Mutating an antibody Fv against YfcL

The target is the YfcL protein of Asticcacaulis taihuensis: MIDLDVDAGANAIVQLLEHYKTGQLERGVAAQQLMTFLGEAAQGMDLTADEDKRIEVYVMTLLRWIETDDLNPDEAASDLCDMRELAEANDPEFLDLLDTDAE

The starting Fv, numbered sequentially along each chain, is: VH: QVKLQQSGAEFVKAGASVKLSCKTSGYDDDGDNIHWVKQSPGQGLEWIGEIFPEIEFENYNQKFKGKATLTVDKSSSTAYMHLNSLTSEDSAVYYCTSGPPEYGSWGQGTTVTVSS VL: DIELTQSPLSLPVSLGDQASISCTSSQSPKRRILLGPRHWYLQKPGQSPKLLIYTIKDLQSGVPDRFSGSGSGTDFTLKISRVEAADLGIYFCSQLLVLSETFGGGTKLEIK

Predicted complex (target, then binder):
């Protein structure tokens, strides 16, 4: 069982996404682990319910693109790690990138 | 492959509202979202927004916020787009699309013509 | 926001010519870490757009191998090695983003 924590590296995310792609991990389980990965980093940002939904859309969209080969696990992991870095830094760009109606 | 059947052409006066439909067949649960796209005369394509039926979430291009409202009726596998306060600038062909490209498709389009 | 600029807007050709259509994404003041796949569509008169190339270079089923796609950085390109009558129409590039999609302005491939 791959366990993602606050300090998990890109390699752990790649392994999770590979298990998802091969059917070894259910979509709901993969989504929850990725949401936890980002949500723990974003604890200091006081997210609204709408913002939490946008993170869920982001995670589910990445998993869908992995499933259809529109994005490979290395690309998705890099993207998720960059998002986590923004969240850890309390960088408002984290939410701006998830918000199509942002300034 | 998902097939999308859109409602017929609309001929309406400025100030009116219209509700367009997009019926899916082969629509399954899990992650398939519906996108709406506007094609203006002269052929630009603009993304209007998307709806994720599974999590009851819709998301809009800022340009269309307040103009378009997306809904879905899961029991009939039909997505809807409501356009309000129509002007001549809303005259266009409106498409629905679904899913990732290999498994998704575009509907045939619905022409909306707004007269003054 | 990401904008896509297609070039050229009109591409007159003779049948058998090679054709090349480019698409360039704008630079954003924000990171581009949420960029999804990039696609090419062909729209023939009276029809909805049809997918030709997904994820920069992969041909959709049924698309002949005289079509190819490539990309580097912010640029991606569709090429046709020998244009046939069935290839005429308007080509659109697209860029999927996590919470949106954007399209290029279109390129009309037409007979001289």
């Amino acid at each position: 069982m791959i366990d993602l924590d606050v300090d998990a590296g890109a390699n752990a995310i790649v392994q999770l996404l590979e298990h998802y792609k091969t059917g070894q991990l259910e979509r709901g389980v993969a989504a929850q682990q990725l949401m936890t990965f980002l949500g723990e980093a974003a604890q200091g940002m006081d997210l609204t319910a709408d913002e939490d939904k946008r993170i869920e859309v982001y995670v589910m969209t990445l998993l869908r693109w992995i499933e259809t080969d529109d994005l490979n696990p290395d690309e998705a992991a890099s993207d998720l790690c960059d998002m986590r870095e923004l969240a850890e830094a309390n960088d408002p760009e984290f939410l701006d990138l998830l918000d199509t109606d942002a300034e | 492959q998902v097939k999308l059947q859109q409602s017929g052409a609309e001929f309406v006066k400025a100030g009116a509202s219209v509700k367009l439909s997009c019926k899916t067949s082969g629509y399954d649960d899990d992650g398939d979202n519906i996108h709406w796209v506007k094609q203006s005369p002269g052929q630009g394509l603009e993304w209007i927004g998307e709806i994720f039926p599974e999590i009851e979430f819709e998301n809009y291009n800022q340009k269309f916020k307040g103009k378009a409202t997306l809904t879905v009726d899961k029991s009939s596998s039909t997505a809807y787009m409501h356009l309000n306060s129509l002007t001549s600038e809303d005259s266009a062909v409106y498409y629905c699309t679904s899913g990732p490209p290999e498994y998704g498709s575009w509907g045939q389009g619905t022409t909306v013509t707004v007269s003054s | 926001d990401i904008e896509l600029t297609q070039s050229p807007l009109s591409l007159p050709v003779s049948l058998g010519d090679q054709a090349s259509i480019s698409c360039t994404s704008s630079q954003s003041p924000k990171r581009r870490i949420l960029l999804g796949p990039r696609h090419w569509y062909l729209q023939k008169p009276g029809q909805s757009p049809k997918l030709l190339i997904y994820t920069i270079k992969d041909l959709q089923s049924g698309v002949p191998d005289r079509f190819s796609g490539s990309g580097s950085g912010t640029d991606f390109t569709l090429k046709i090695s020998r244009v046939e009558a069935a290839d005429l129409g308007i080509y659109f590039c697209s860029q999927l983003l996590v919470l949106s999609e954007t399209f290029g302005g279109g390129t009309k491939l037409e007979i001289k």

Every structure and binding outcome here is a computed prediction, and nothing has been measured.

The first variant is VH D32K, at a CDR-H1 aspartate that grazes target R64. It is predicted to bind worse, so the starting design remains the current lead. No reliable pose emerges, though repulsion between lysine and the arginine is a plausible cause.

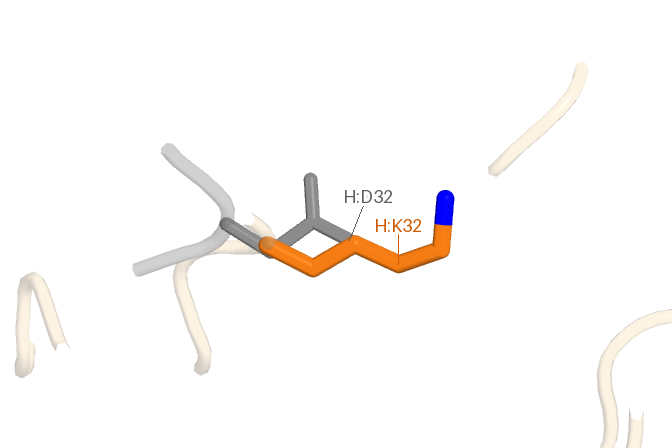
VH D32K, with no target residue near enough to draw; close-ups show old side chains in gray, new ones in orange and target residues in blue. The close-ups each come from a single predicted structure, whose polar contacts are dashed; the discussion ignores those that don't recur across predictions.

The next variant combines VH D32L, I55V and P100E. VH I55 in CDR-H2 lies against target E56 and V57, its backbone hydrogen-bonded to K53; VH P100 in CDR-H3 rests on target R64 and T68. A large predicted gain makes this the current lead. The valine keeps those contacts and adds target M60, while the glutamate touches only lightly and the leucine has no steady partner. A snugger valine may help, but the credit cannot be divided.

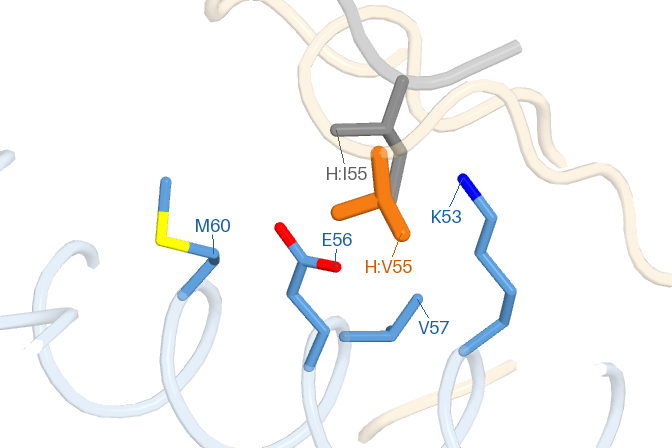
VH I55V with target K53, E56, V57 and M60.

VH E100T comes with VL R31L and L99F. The glutamate skims target R64, W65 and T68, the arginine skims target L97, and VL L99 in CDR-L3 meets target V57, L98 and T100. This variant is predicted to bind better and becomes the current lead. The threonine settles on target T68, the new leucine brushes D82, L86 and L97, and phenylalanine keeps its predecessor's partners. VH Y103 also gains a hydrogen bond to target E67. Better nonpolar packing may contribute.

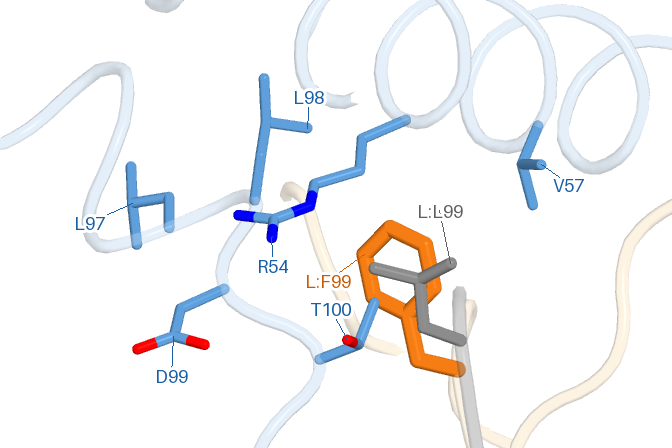
VL L99F with target R54, V57, L97, L98, D99 and T100.

VH E102Y alters a CDR-H3 residue lying on target T68, and VL R32K one with no steady contact. Predicted binding is unchanged, and neither is kept. Tyrosine simply takes over the contact with T68, and lysine finds no partner.

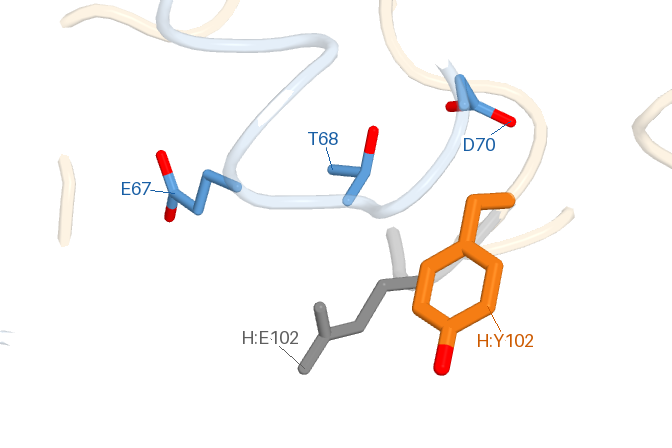
VH E102Y with target E67, T68 and D70.

VH P101W replaces a proline resting on target D70. With it come VL L31I, near target D82, L86 and L97, and VL Y54F, at a framework tyrosine grazing D70. The prediction hardly moves, so the current lead stays. Tryptophan hydrogen-bonds to the target T68 backbone, but VH Y103 loses its bond to target E67, perhaps an even trade.

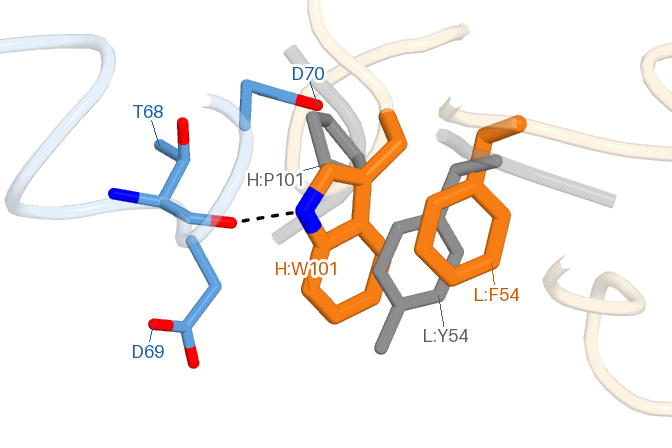
VH P101W and VL Y54F with target T68, D69 and D70.

VH F57L changes a CDR-H2 ring lying against target V57 and T100, while VL G36A changes a CDR-L1 glycine skimming target W65. The pair is predicted to bind far worse and is dropped. Leucine meets target R54 and V57, and VH E54 loses its salt bridges to target R27 and R64. The smaller side chain may unsettle CDR-H2, or CDR-L1 may need glycine's flexibility.

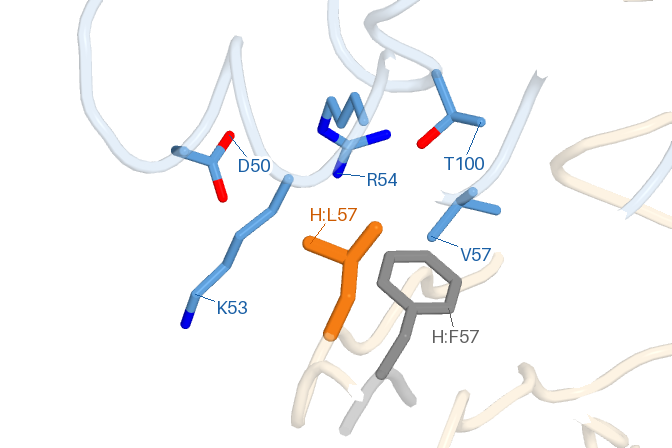
VH F57L with target D50, K53, R54, V57 and T100.

VL G36I is paired with VH Y103I, whose tyrosine hydrogen-bonds to target E67 and lies on T68. The result is a predicted loss, and both are discarded. VH I103 has no hydroxyl and only grazes T68; VL I36 has no steady contact, and its neighbors lose packing on target D79 and L97. Both variants replacing this glycine fare worse, although neither isolates it.

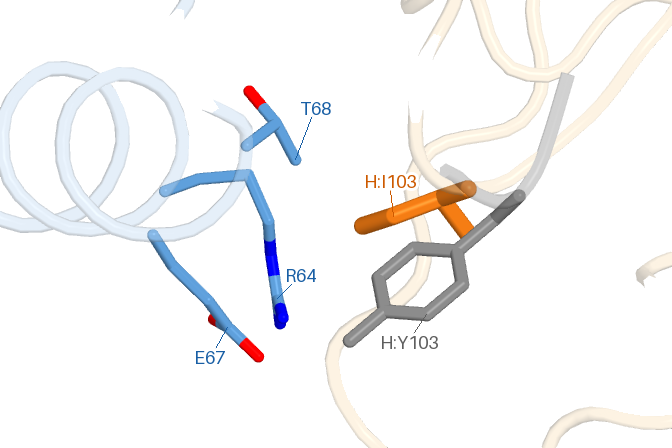
VH Y103I with target R64, E67 and T68.

VL V98I enlarges a CDR-L3 valine nestled against target Y58, T61 and W65. Binding is predicted to be about the same, and the current lead stands. Isoleucine keeps these partners while VL L96 loses W65, so the extra carbon seems merely tolerated.

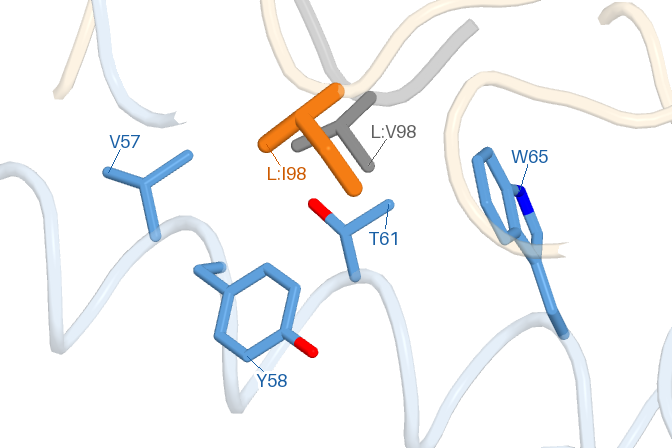
VL V98I with target V57, Y58, T61 and W65.

VH E102K reverses the charge of the glutamate on target T68. It is predicted to bind better and is carried forward. Lysine forms a salt bridge with target D69, and its backbone hydrogen-bonds to D70. Since tyrosine brought no gain here, positive charge beside this acidic loop probably matters more than just removing the acid.

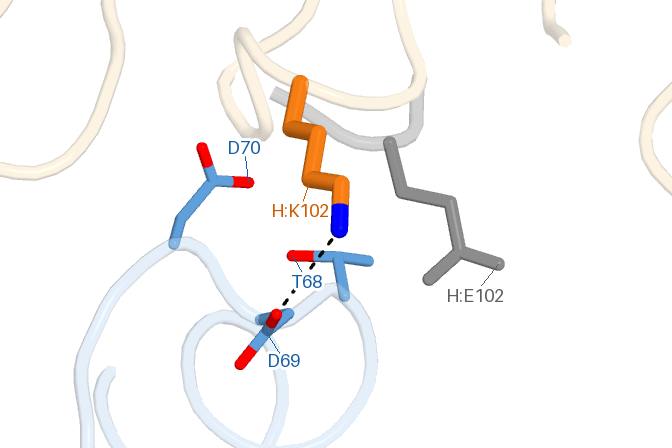
VH E102K with target T68, D69 and D70, the old binder overlaid on the new pose.

VL L34E puts an acid in place of a CDR-L1 leucine touching target Y58 and L97. There is no clear predicted change, and it is not adopted. Glutamate makes no steady contact, but VL L31 and R32 reach target D79, suggesting that the loop compensates.

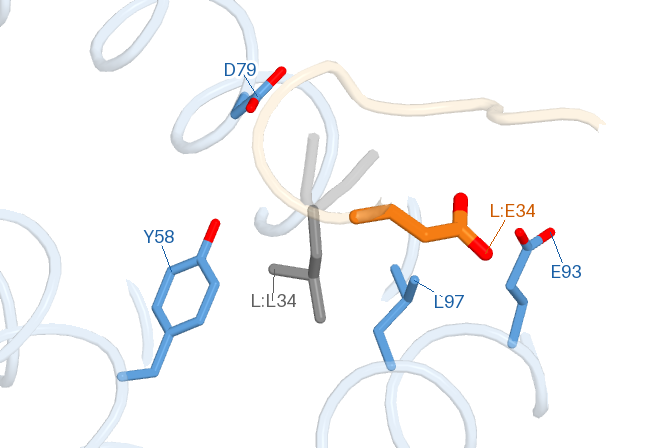
VL L34E with target Y58, D79, E93 and L97.

VL L96M, V98A and F99I reshape CDR-L3, where the leucine touches target W65, the valine Y58, T61 and W65, and the phenylalanine R54, V57, L98 and T100. Predicted binding holds level, leaving the current lead in place. Methionine keeps W65, alanine keeps only Y58, and isoleucine meets target V57 and D99. The contacts do not explain why thinner packing costs so little.

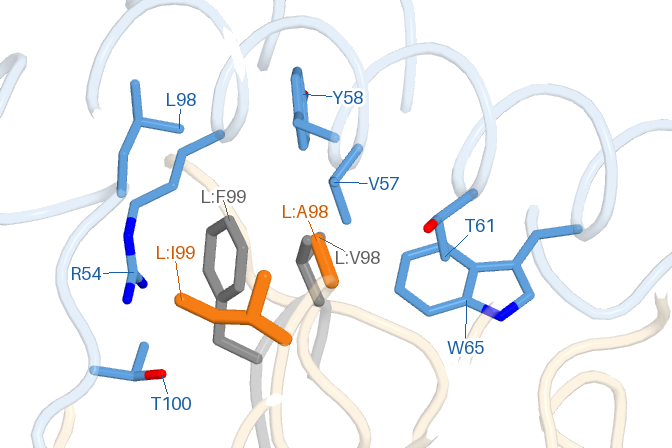
VL F99I and V98A with target R54, V57, Y58, T61, W65, L98 and T100.

VH F52M, VH G99D and VL Y54A replace a ring on target M60, a glycine whose backbone hydrogen-bonds to target W65, and a tyrosine grazing target D69. This variant is predicted to bind about equally well and is set aside. Methionine shifts to target V57, and the other two lose contact. VH K102 trades its salt bridge for a hydrogen bond to the target T68 backbone, so that bridge appears replaceable.

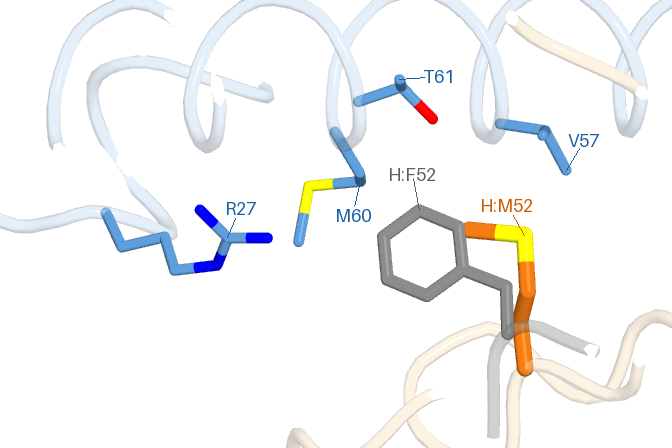
VH F52M with target R27, V57, M60 and T61.

VL P37G removes a CDR-L1 proline lying on target W65 and D70. The predicted effect is neutral, and the proline stays. Glycine has no steady contact, implying that this packing contributes little.

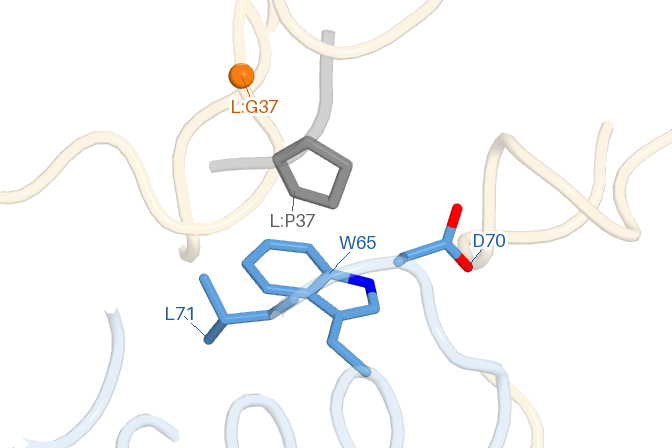
VL P37G with target W65, D70 and L71.

VH Y27F deletes a CDR-H1 hydroxyl bonded to target R64 and E67, and VL L35R replaces a leucine brushing target D79. Neither gain nor loss is predicted, and the current lead is retained. Phenylalanine loses contact, suggesting those bonds are dispensable, while arginine only skims D79 despite its complementary charge.

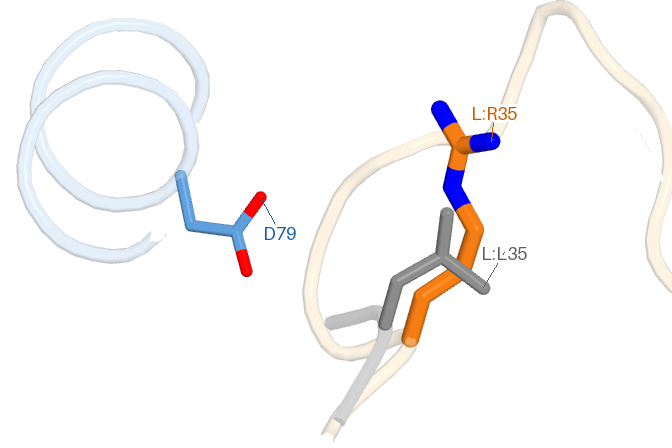
VL L35R with target D79.

VH V55S is combined with VL L34Y and L97F. The valine sits on target E56 and M60 with a backbone bond to K53; VL L34 touches target Y58 and L97; VL L97 grazes target W65. A large predicted loss rules this variant out. Serine only brushes target K53 and V57, tyrosine moves to E75, and phenylalanine still grazes W65. VH E54 also loses its bridge to target R27. Because VL L34E gave up the same leucine without penalty, the polar serine or the added bulk is the likelier cause.

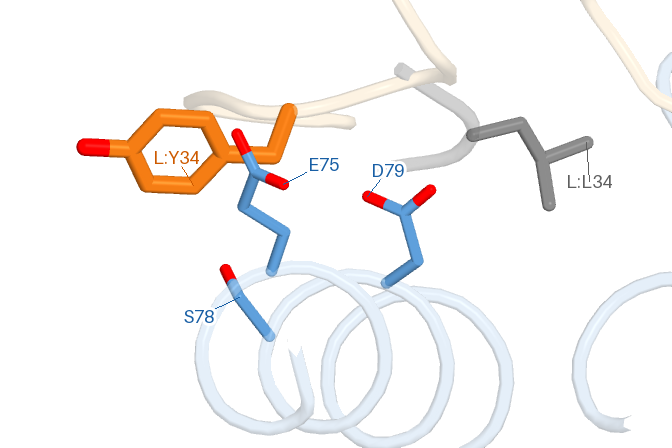
VL L34Y with target E75, S78 and D79, the old binder overlaid on the new pose.

VH E56D, beside target K53, joins VL I33L, on target D82, M83, L86 and L97, and VL V98I, on target Y58, T61 and W65. Predicted binding is much as before, so none is kept. Aspartate still skims K53, leucine exchanges L86 for D79, and isoleucine adds target L62. These conservative mutations appear to preserve the fit.

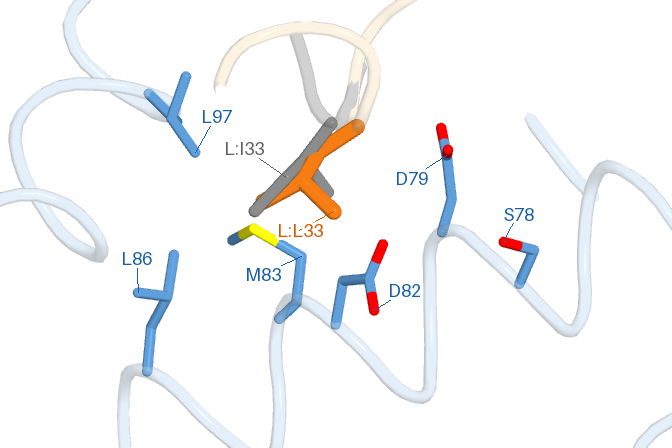
VL I33L with target S78, D79, D82, M83, L86 and L97.

VH N33I, at a CDR-H1 asparagine lacking steady contact in the current lead, is paired with VL V98I, again on target Y58, T61 and W65. A predicted gain follows, and both are kept. VH I33 packs against target T61, VL I98 adds target V57, and the VH G31 backbone hydrogen-bonds to target R64. The earlier neutral results with VL V98I point toward VH N33I, though the two may cooperate in burying the helix face.

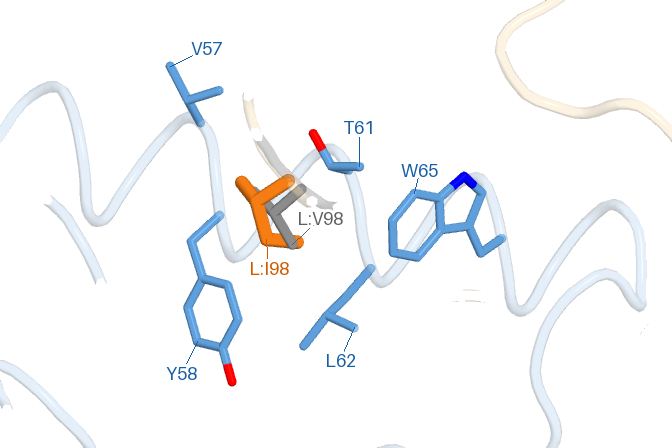
VL V98I with target V57, Y58, T61, L62 and W65.

This variant is the best overall and is predicted to bind far better than the starting design. It carries VH D32L, N33I, I55V, P100T and E102K, and VL R31L, V98I and L99F.

Its sequence is: VH: QVKLQQSGAEFVKAGASVKLSCKTSGYDDDGLIIHWVKQSPGQGLEWIGEIFPEVEFENYNQKFKGKATLTVDKSSSTAYMHLNSLTSEDSAVYYCTSGTPKYGSWGQGTTVTVSS VL: DIELTQSPLSLPVSLGDQASISCTSSQSPKLRILLGPRHWYLQKPGQSPKLLIYTIKDLQSGVPDRFSGSGSGTDFTLKISRVEAADLGIYFCSQLLIFSETFGGGTKLEIK

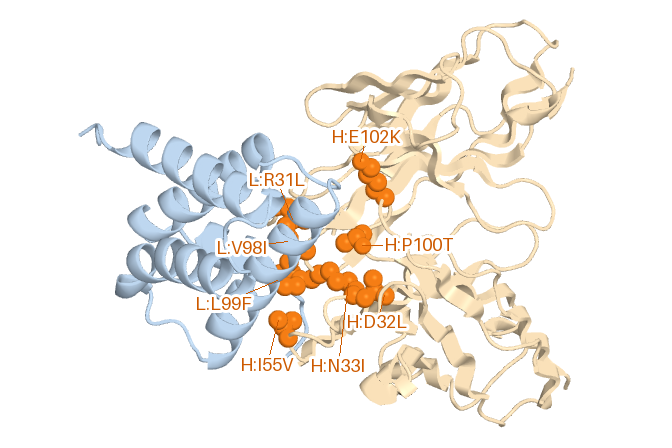
The final complex, with the target in pale blue, the binder in pale orange and side chains that differ from the start as orange spheres.

The predictions favor nonpolar cover over the target helix bearing V57, Y58, M60, T61 and W65. Branched hydrophobic side chains at VH 33, VH 55 and VL 98 supply it, with phenylalanines at VH 57 and VL 99 extending toward target T100. Around this core they favor complementary charges: VH E54 facing target R27 and R64, and lysine at VH 102 beside target D69 and D70. Threonine at VH 100 and tyrosine at VH 103 cover target T68, while VL L34 and P37 look replaceable.

The predictions disfavor lysine at VH 32. Less certainly, since these mutations came in combinations, they disfavor serine at VH 55, loss of the rings at VH 57 and 103, larger residues at VL G36, and the aromatic pair at VL 34 and 97. Both large predicted losses break the salt bridge from VH E54 to target R27, which argues for preserving the way CDR-H2 sits.